# Fitting a nanobody to the acidic face of a NifU family protein

This site on a NifU family protein from Thermoprotei mixes exposed aspartates with aliphatic and aromatic side chains. A binder has to cover the greasy surface while giving each carboxylate it buries a substitute for water. All structures and binding changes here are computed by a prediction model, not measured.

Target: MKNLRILAEEVAKIYNEKRAPEANLEIINVDETSSSVIVRITGSFCRTCGVDDWIVDYLYELKEKGIDAKLEDYYIDYEKEEAIAKFVVLGTKEND

Starting nanobody: QVQLQESGGGLVQPGGSLRLSCAASGFAFSDYNMRWYRQAPGEEREFVAFIAHGFGVTNYADSVKGRFTISRDNGKNTLYLQMNSLKPEDTAVYFCVATKHGKVFSWGQGTQVTVSS

Predicted starting complex, target first:
């Protein structure tokens, strides 16, 4: 039986297997009521790098696991070299 | 081979509009996230707008939110920037950029936008 936190953590593990140490993703909050997941991404940031790519890559990995989601909002702090992003899960493809 | 070519720049009065285009060739445009950056004389390049290859994700610098709209047409391999309510502060060379997985794949050559009365 899988819940949102378990699914989010499974995808985070896959994300990190592919992208660490350049980008490291941590689940920092899961809200089952709103189906939301908040992540922290850390890594080597620069202002002309593709940091937004790292955030979108979590959506890509979710989709690869049959999880339909959207990115609700995110913030990049180049001085702290971290990003915080909120995703909302819209559904899964396990029924089809 | 790989090429990003901007167009649509020019001279415009404050409050005016311009639409920039960035034509892509030599790679699978639809697989890449796209960005606009700009650089004014004596300044560092600054982020303007981002559009992901999918998921409906866009993002904008605070200075352009509500005035600029990024879009893409994957059938034409073209990225756009609709620029409305232009201000003198928007004067810069505008560059399109293709990225994937946090890495820059290619930069465009740039197009000049000048906003002055």
């Amino acid at each position: 039986m899988k819940n949102l936190r378990i699914l989010a953590e499974e995808v985070a593990k896959i994300y990190n297997e592919k992208r660490a140490p350049e980008a490291n993703l941590e689940i920092i909050n899961v809200d089952e009521t709103s189906s939301s997941v908040i992540v922290r991404i850390t890594g080597s940031f620069c202002r002309t790098c593709g940091v937004d790519d790292w955030i979108v890559d979590y959506l890509y990995e979710l989709k690869e696991k049959g999880i339909d989601a959207k990115l609700e909002d995110y913030y990049i702090d180049y001085e702290k070299e971290e990003a915080i992003a909120k995703f909302v899960v819209l559904g899964t493809k396990e029924n089809d | 081979q790989v090429q990003l070519q901007e167009s649509g720049g020019g001279l415009v009065q404050p409050g005016g509009s311009l639409r920039l285009s960035c034509a892509a060739s030599g790679f699978a445009f639809s697989d890449y996230n796209m960005r606009w950056y700009r650089q004014a004389p004596g300044e560092e390049r600054e982020f303007v707008a981002f559009i992901a290859h999918g998921f409906g994700v866009t993002n904008y610098a605070d200075s352009v939110k509500g005035r600029f709209t990024i879009s893409r047409d994957n059938g034409k391999n073209t990225l756009y920037l609709q620029m409305n309510s232009l201000k003198p502060e928007d004067t810069a060379v505008y560059f399109c950029v293709a990225t994937k997985h946090g890495k820059v794949f290619s930069w465009g050559q740039g197009t000049q936008v000048t906003v002055s009365s």

Numbering is sequential along each chain, not by an antibody scheme. Each design is compared with the parent sequence, the best one so far.

Initially, the nanobody's CDR1 and CDR3 converge on target D53, while CDR2 covers the hydrophobic patch around target V56 and reaches a neighboring strand.

## Around the acidic helix

The predicted effect of V104Q on affinity is detrimental. This CDR3 valine only grazes target T48. Glutamine hydrogen-bonds to the T48 backbone, but binder W107 leaves T48 and binder R35 fits less closely against target D52, losses that may outweigh the polar gains.

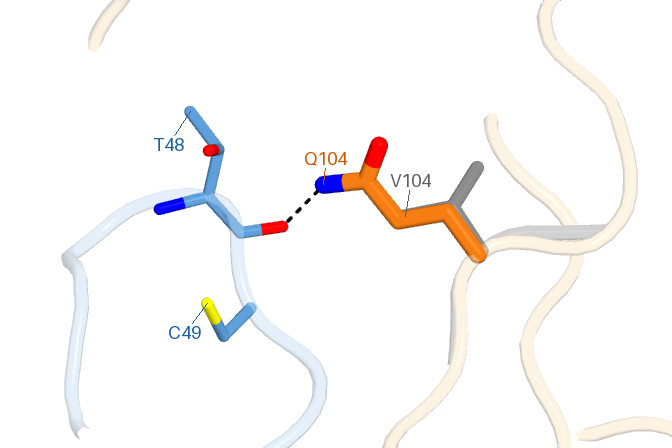
V104Q beside target T48 and C49, with the old side chain gray, the new one orange and target residues blue. Throughout, dashed lines are the polar contacts of just the one model drawn; the text follows the consensus of the predictions, so the two can differ.

The modeled complex suggests that N59D loosens binding. Aspartate keeps this CDR2 position's hydrogen bond to target Y74, but it brings a negative charge close to target D52, and repulsion is the likely cost.

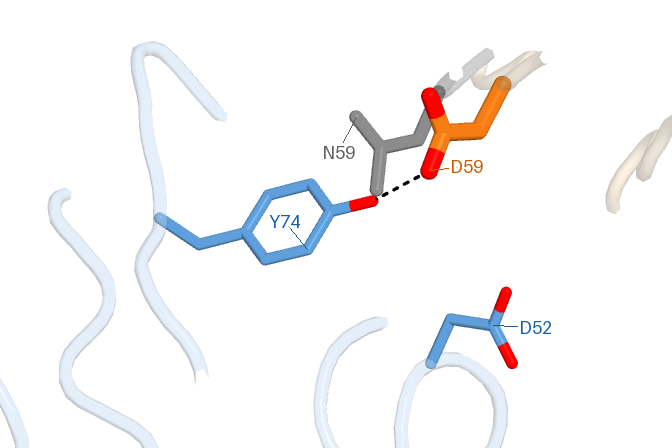
N59D with target D52 and Y74.

With F55R+H101Y+G102M, the parent sequence is expected to be much the better binder. No reliable pose emerges. The replacements remove a CDR2 phenyl ring from the hydrophobic patch and alter CDR3 where it grips target D53 and D57, so the blame cannot be assigned.

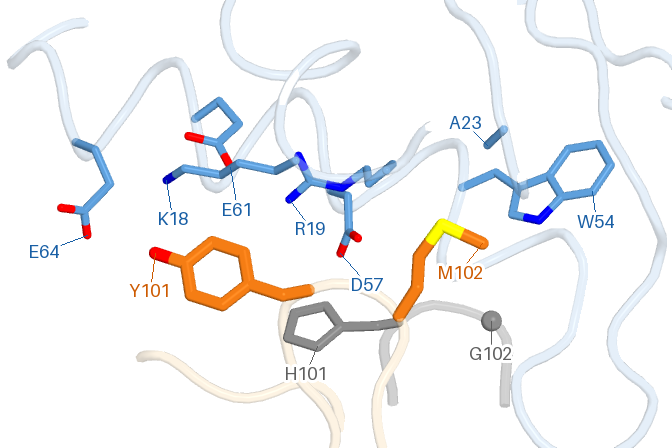
G102M and H101Y with target residues including R19, W54 and D57.

In the G54D variant, predicted recognition of the target is better. The CDR2 glycine makes no stable contact, whereas aspartate forms a salt bridge with target K63, a positive charge at the edge of the site. This design becomes the parent sequence.

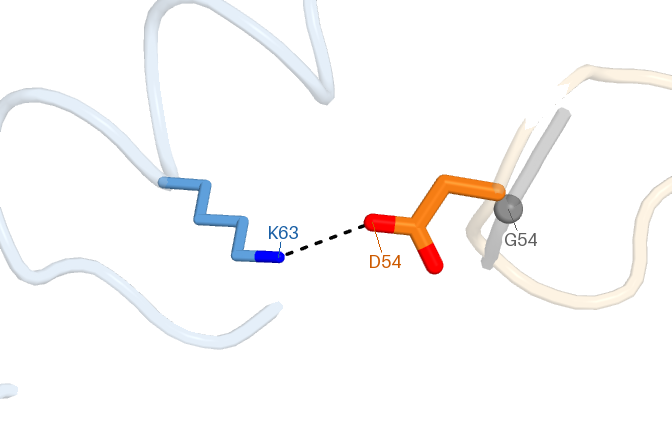
G54D with target K63.

For N33R, the computed effect on affinity is severely detrimental. The CDR1 asparagine lies against target D53 and hydrogen-bonds to it; with arginine, the model cannot place the nanobody reliably. The charge is complementary, so I suspect the side chain is too long.

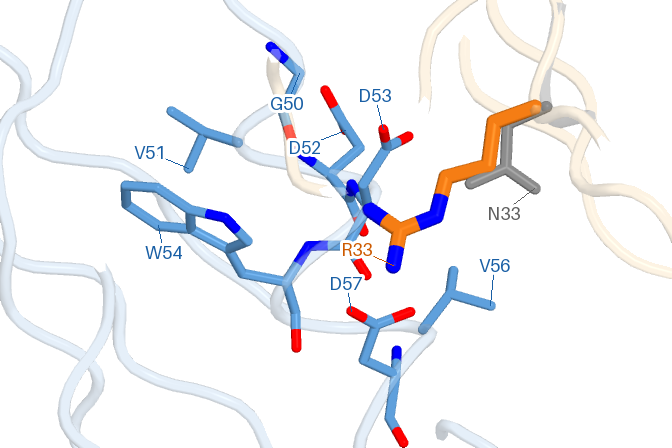
N33R laid onto the earlier design's pose, near target D52, D53 and V56.

Modeling suggests that D54G+K103G+F105L greatly weakens binding. The pose becomes uncertain, and the side chains that paired with target K63 and E22 are gone; binder F105 had no lasting contact. Since the starting design docks with glycine at 54, that reversion alone is an unlikely explanation.

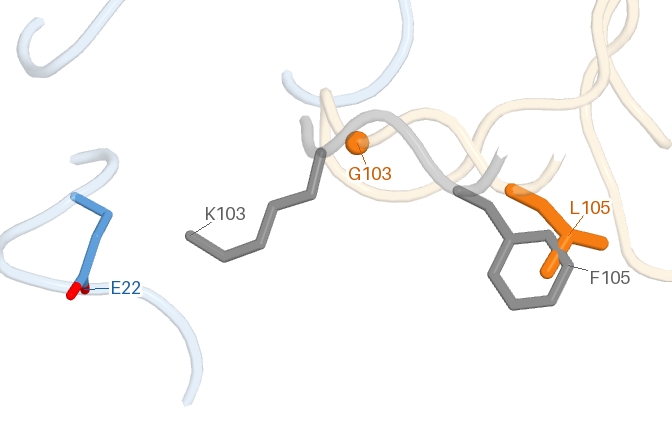
K103G and F105L with target E22.

## The aspartate pair and the adjoining strand

If F50Y+N59R+T99S is introduced, the parent sequence is predicted to be outperformed. Binder Y50 keeps the ring against target D52 and V56 and adds a hydrogen bond to D53. Binder R59 still lies against target Y74 and takes over the D52 salt bridge from binder R35, which now engages target C49. In CDR3, serine preserves threonine's bond to target D53. No replacement can be credited alone, and all three carry forward.

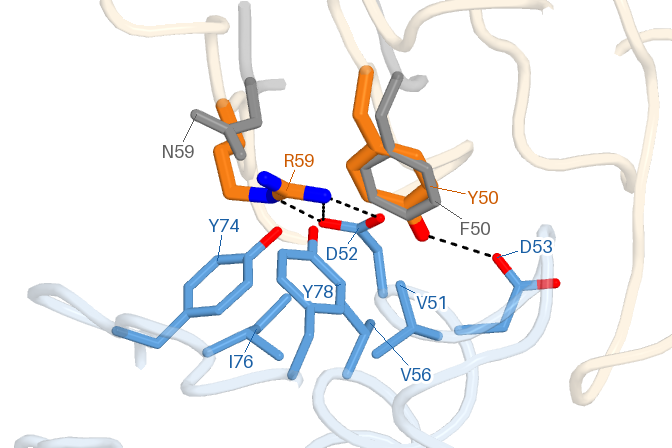
F50Y and N59R with target D52, D53, V56 and Y74.

In Y50G+R59V+V104F, computed recognition is far poorer. No dependable complex forms. The design strips away the tyrosine ring and the arginine charge that face the target's aspartates, and adds bulk beside target C49; any of these could be responsible.

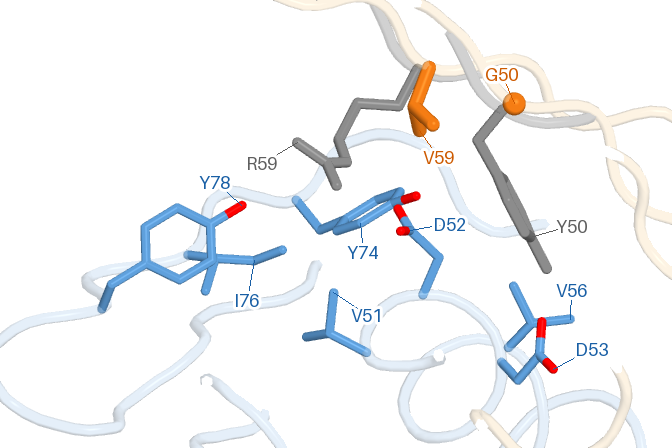
R59V and Y50G laid onto the earlier design's pose, near target D52, D53 and Y74.

## The hydrophobic patch and its neighbors

The expected effect of F55W on affinity is unfavorable. Phenylalanine nestles among target V56, L59, Y60 and K63. Tryptophan loses Y60, and binder V57 slips from target V56 toward Y74. Despite new strand contacts by binder R59, the larger ring seems a poorer fit.

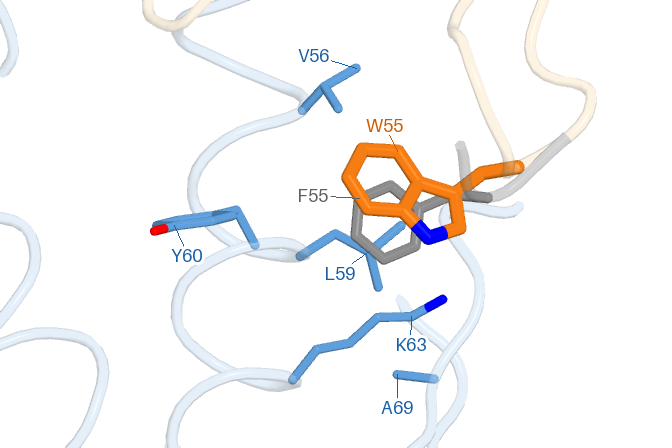
F55W with target V56, L59, Y60 and K63.

The modeled complex suggests that F55L+V57P+G102N loosens binding substantially. Leucine abandons the patch and only brushes target K70, while proline gives up target V56 to lie along the strand from L71 to Y74. Asparagine touches target D53 and W54 but loses glycine's backbone bond to D53. The contacts look displaced, although the cause is not isolated.

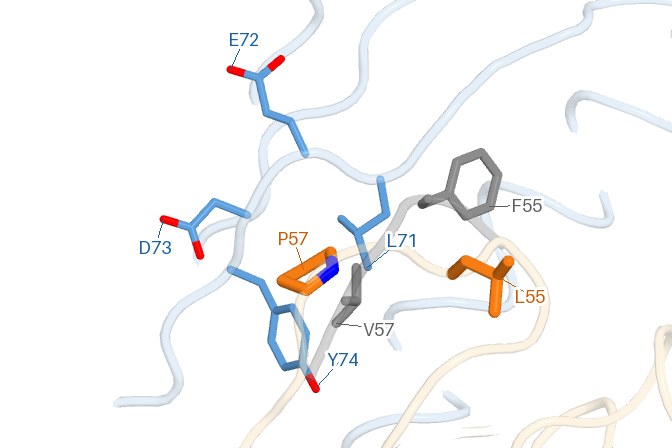
V57P and F55L, with the old binder laid onto the new pose, beside target L71 to Y74.

With R35V+D54R+S99N, the parent sequence should bind far better, by prediction. The model finds no convincing placement. Valine cannot supply arginine's salt bridge to target D53, position 54 now presents a like charge to target K63, and asparagine may crowd the spot where serine bonds to D53.

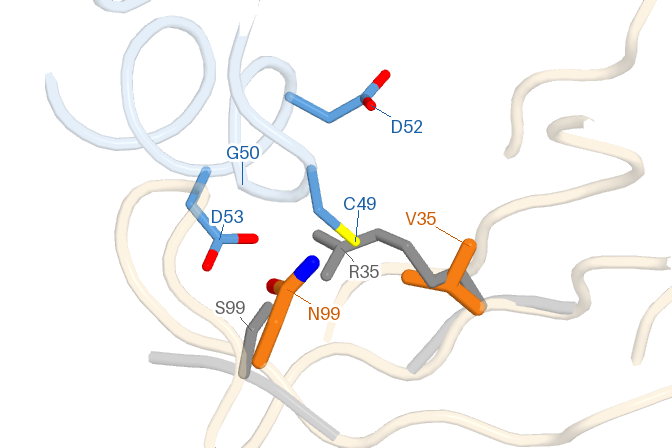
R35V and S99N laid onto the earlier design's pose, near target C49, D52 and D53.

In H53G+G56D+F105L, modeled recognition improves. None of these binder positions holds a persistent contact before or after, so the effect is presumably indirect, perhaps through loop shape. Binder V57 gains target Y74 and binder R59 gains target I76, while the salt bridge from binder D54 to target K63 disappears. This is the new parent sequence.

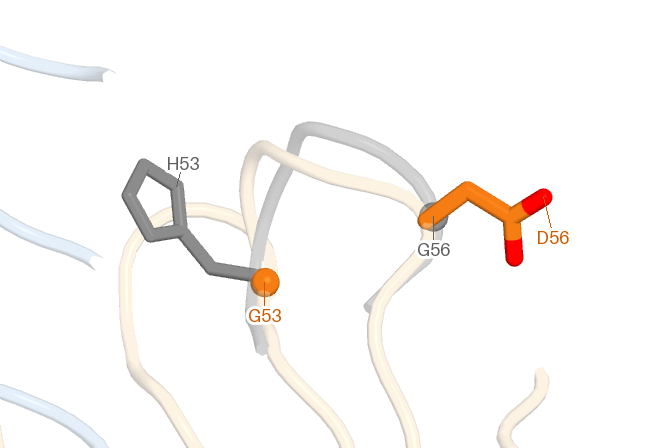
H53G and G56D, with no target residue close enough to be drawn.

## The strand and the CDR3 loop

The predicted effect of D31E+R59V+K103Q is strongly detrimental. Binder positions 31 and 103 make little or no contact either way. Valine at 59 retains target Y74 but loses the D52 salt bridge, the I76 contact and the Y78 hydrogen bond. That is the likeliest cause, even though binder R35 picks up D52.

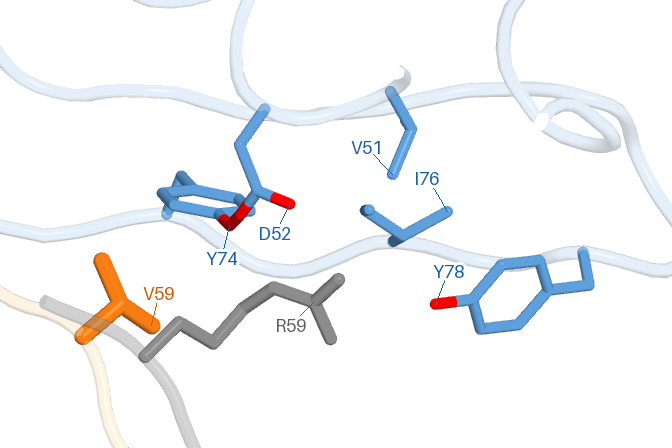
R59V with target D52, Y74, I76 and Y78.

The model suggests that G102K sharply weakens binding. Lysine reaches target W54 but approaches the like charge of target R19. The backbone bonds from binder positions 100 and 102 to target D53 are lost, as is binder H101's hold on target D57, so the loop appears dislodged.

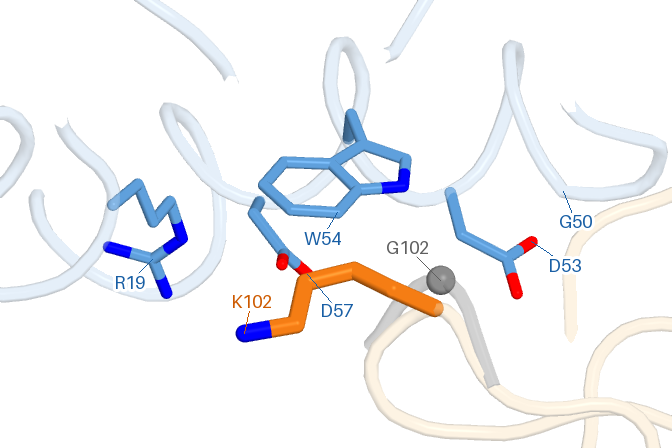
G102K with target R19, D53, W54 and D57.

If Y50F+V57I+L105F goes ahead, the parent sequence is expected to remain much the stronger binder. Phenylalanine at 50 lacks the hydroxyl that bonds to target D53, and isoleucine keeps only L71 of valine's target partners, losing V56 and Y74. Binder position 105 stays out of contact. Both the polar and the hydrophobic losses may contribute.

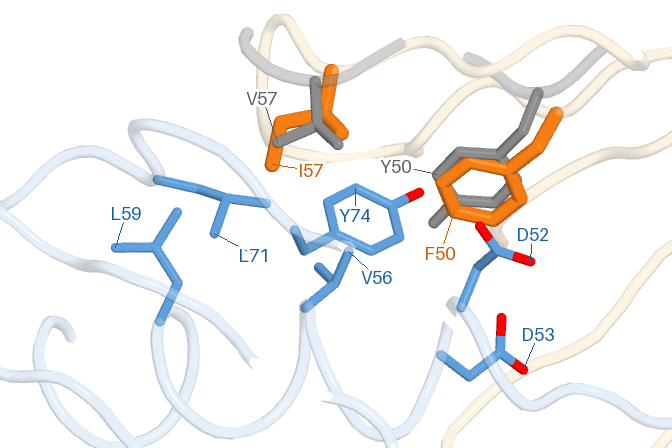
Y50F and V57I with target D53, V56, L71 and Y74.

In Y50I+V57A+V104M, predicted recognition is much poorer. The pose is too uncertain to read. Losing the aromatic ring and shrinking the valine would plausibly leave target V56 poorly covered, but the methionine near target C49 could also matter.

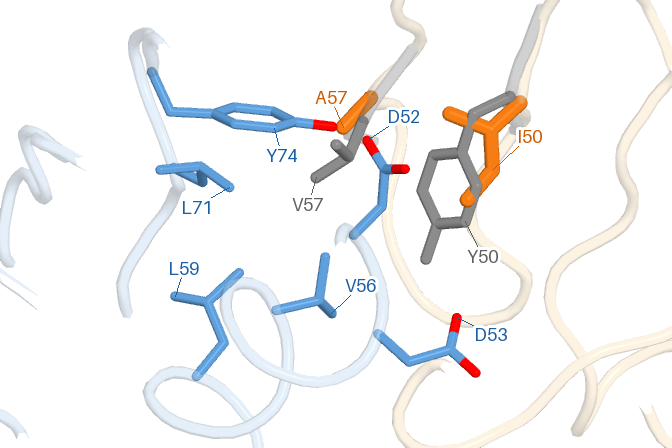
Y50I and V57A laid onto the earlier design's pose, near target D53, V56 and L71.

For F29L+Y50F+R59N, the computed effect on affinity is a large loss. Binder position 29 stays off the interface. The two reversions remove the tyrosine's bond to target D53 and the arginine's reach to target D52, I76 and Y78. This supports the value of the pair without separating them.

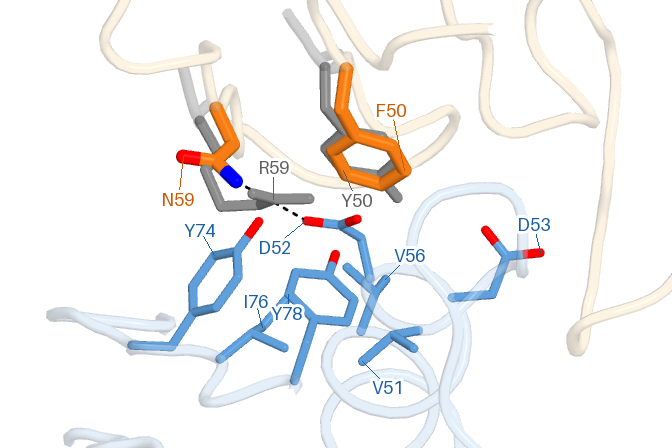
Y50F and R59N with target D52, D53, Y74 and Y78.

The modeled complex suggests that G102V loosens binding considerably. Valine keeps the backbone bond to target D53 and adds contact with D53 and W54, yet binder K100 loses its own bond to D53. Since an uncharged side chain also fares badly, I infer that the loop needs glycine's small size or backbone freedom.

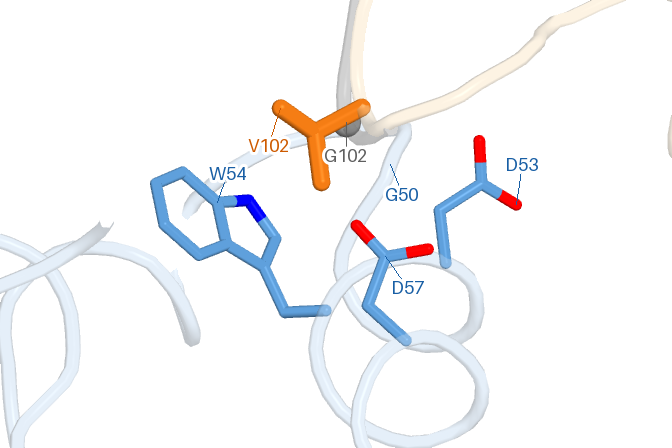
G102V with target G50, D53, W54 and D57.

## What the site asks of a binder

The best design combines F50Y+H53G+G54D+G56D+N59R+T99S+F105L. It has a confidently modeled interface and is predicted to bind far better than the start.

Final nanobody: QVQLQESGGGLVQPGGSLRLSCAASGFAFSDYNMRWYRQAPGEEREFVAYIAGDFDVTRYADSVKGRFTISRDNGKNTLYLQMNSLKPEDTAVYFCVASKHGKVLSWGQGTQVTVSS

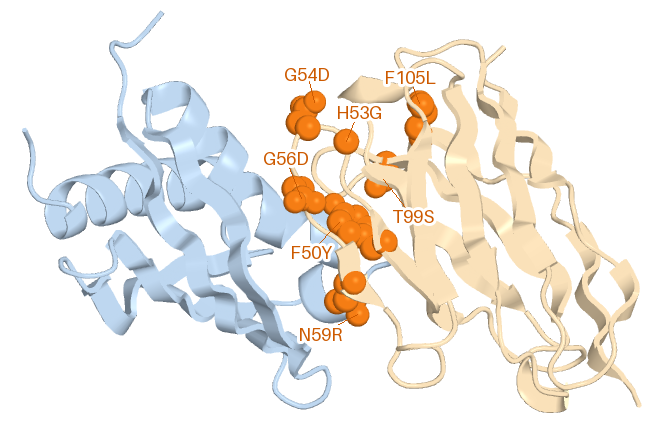
The whole final complex, with the target pale blue, the binder pale orange and side chains that differ from the start as orange spheres.

The predictions favor surrounding target D53 with hydrogen-bond donors: binder N33, R35, Y50 and S99, plus the backbone at 100 and 102. Nearby, binder H101 holds target D57. At binder 59 they favor arginine, which can pair with target D52 while extending across Y74, I76 and Y78.

The hydrophobic patch around target V56 seems best matched by binder F55 and V57, with binder Y37, V104 and W107 covering target C49. An aspartate at binder 54 helps when introduced, though its bridge to target K63 does not persist.

The predictions argue against negative charge near target D52, arginine at binder 33, a larger ring at 55, glutamine at 104 and replacing the glycine at 102. Even on this acidic surface, added positive charge appears to help only where there is room for it.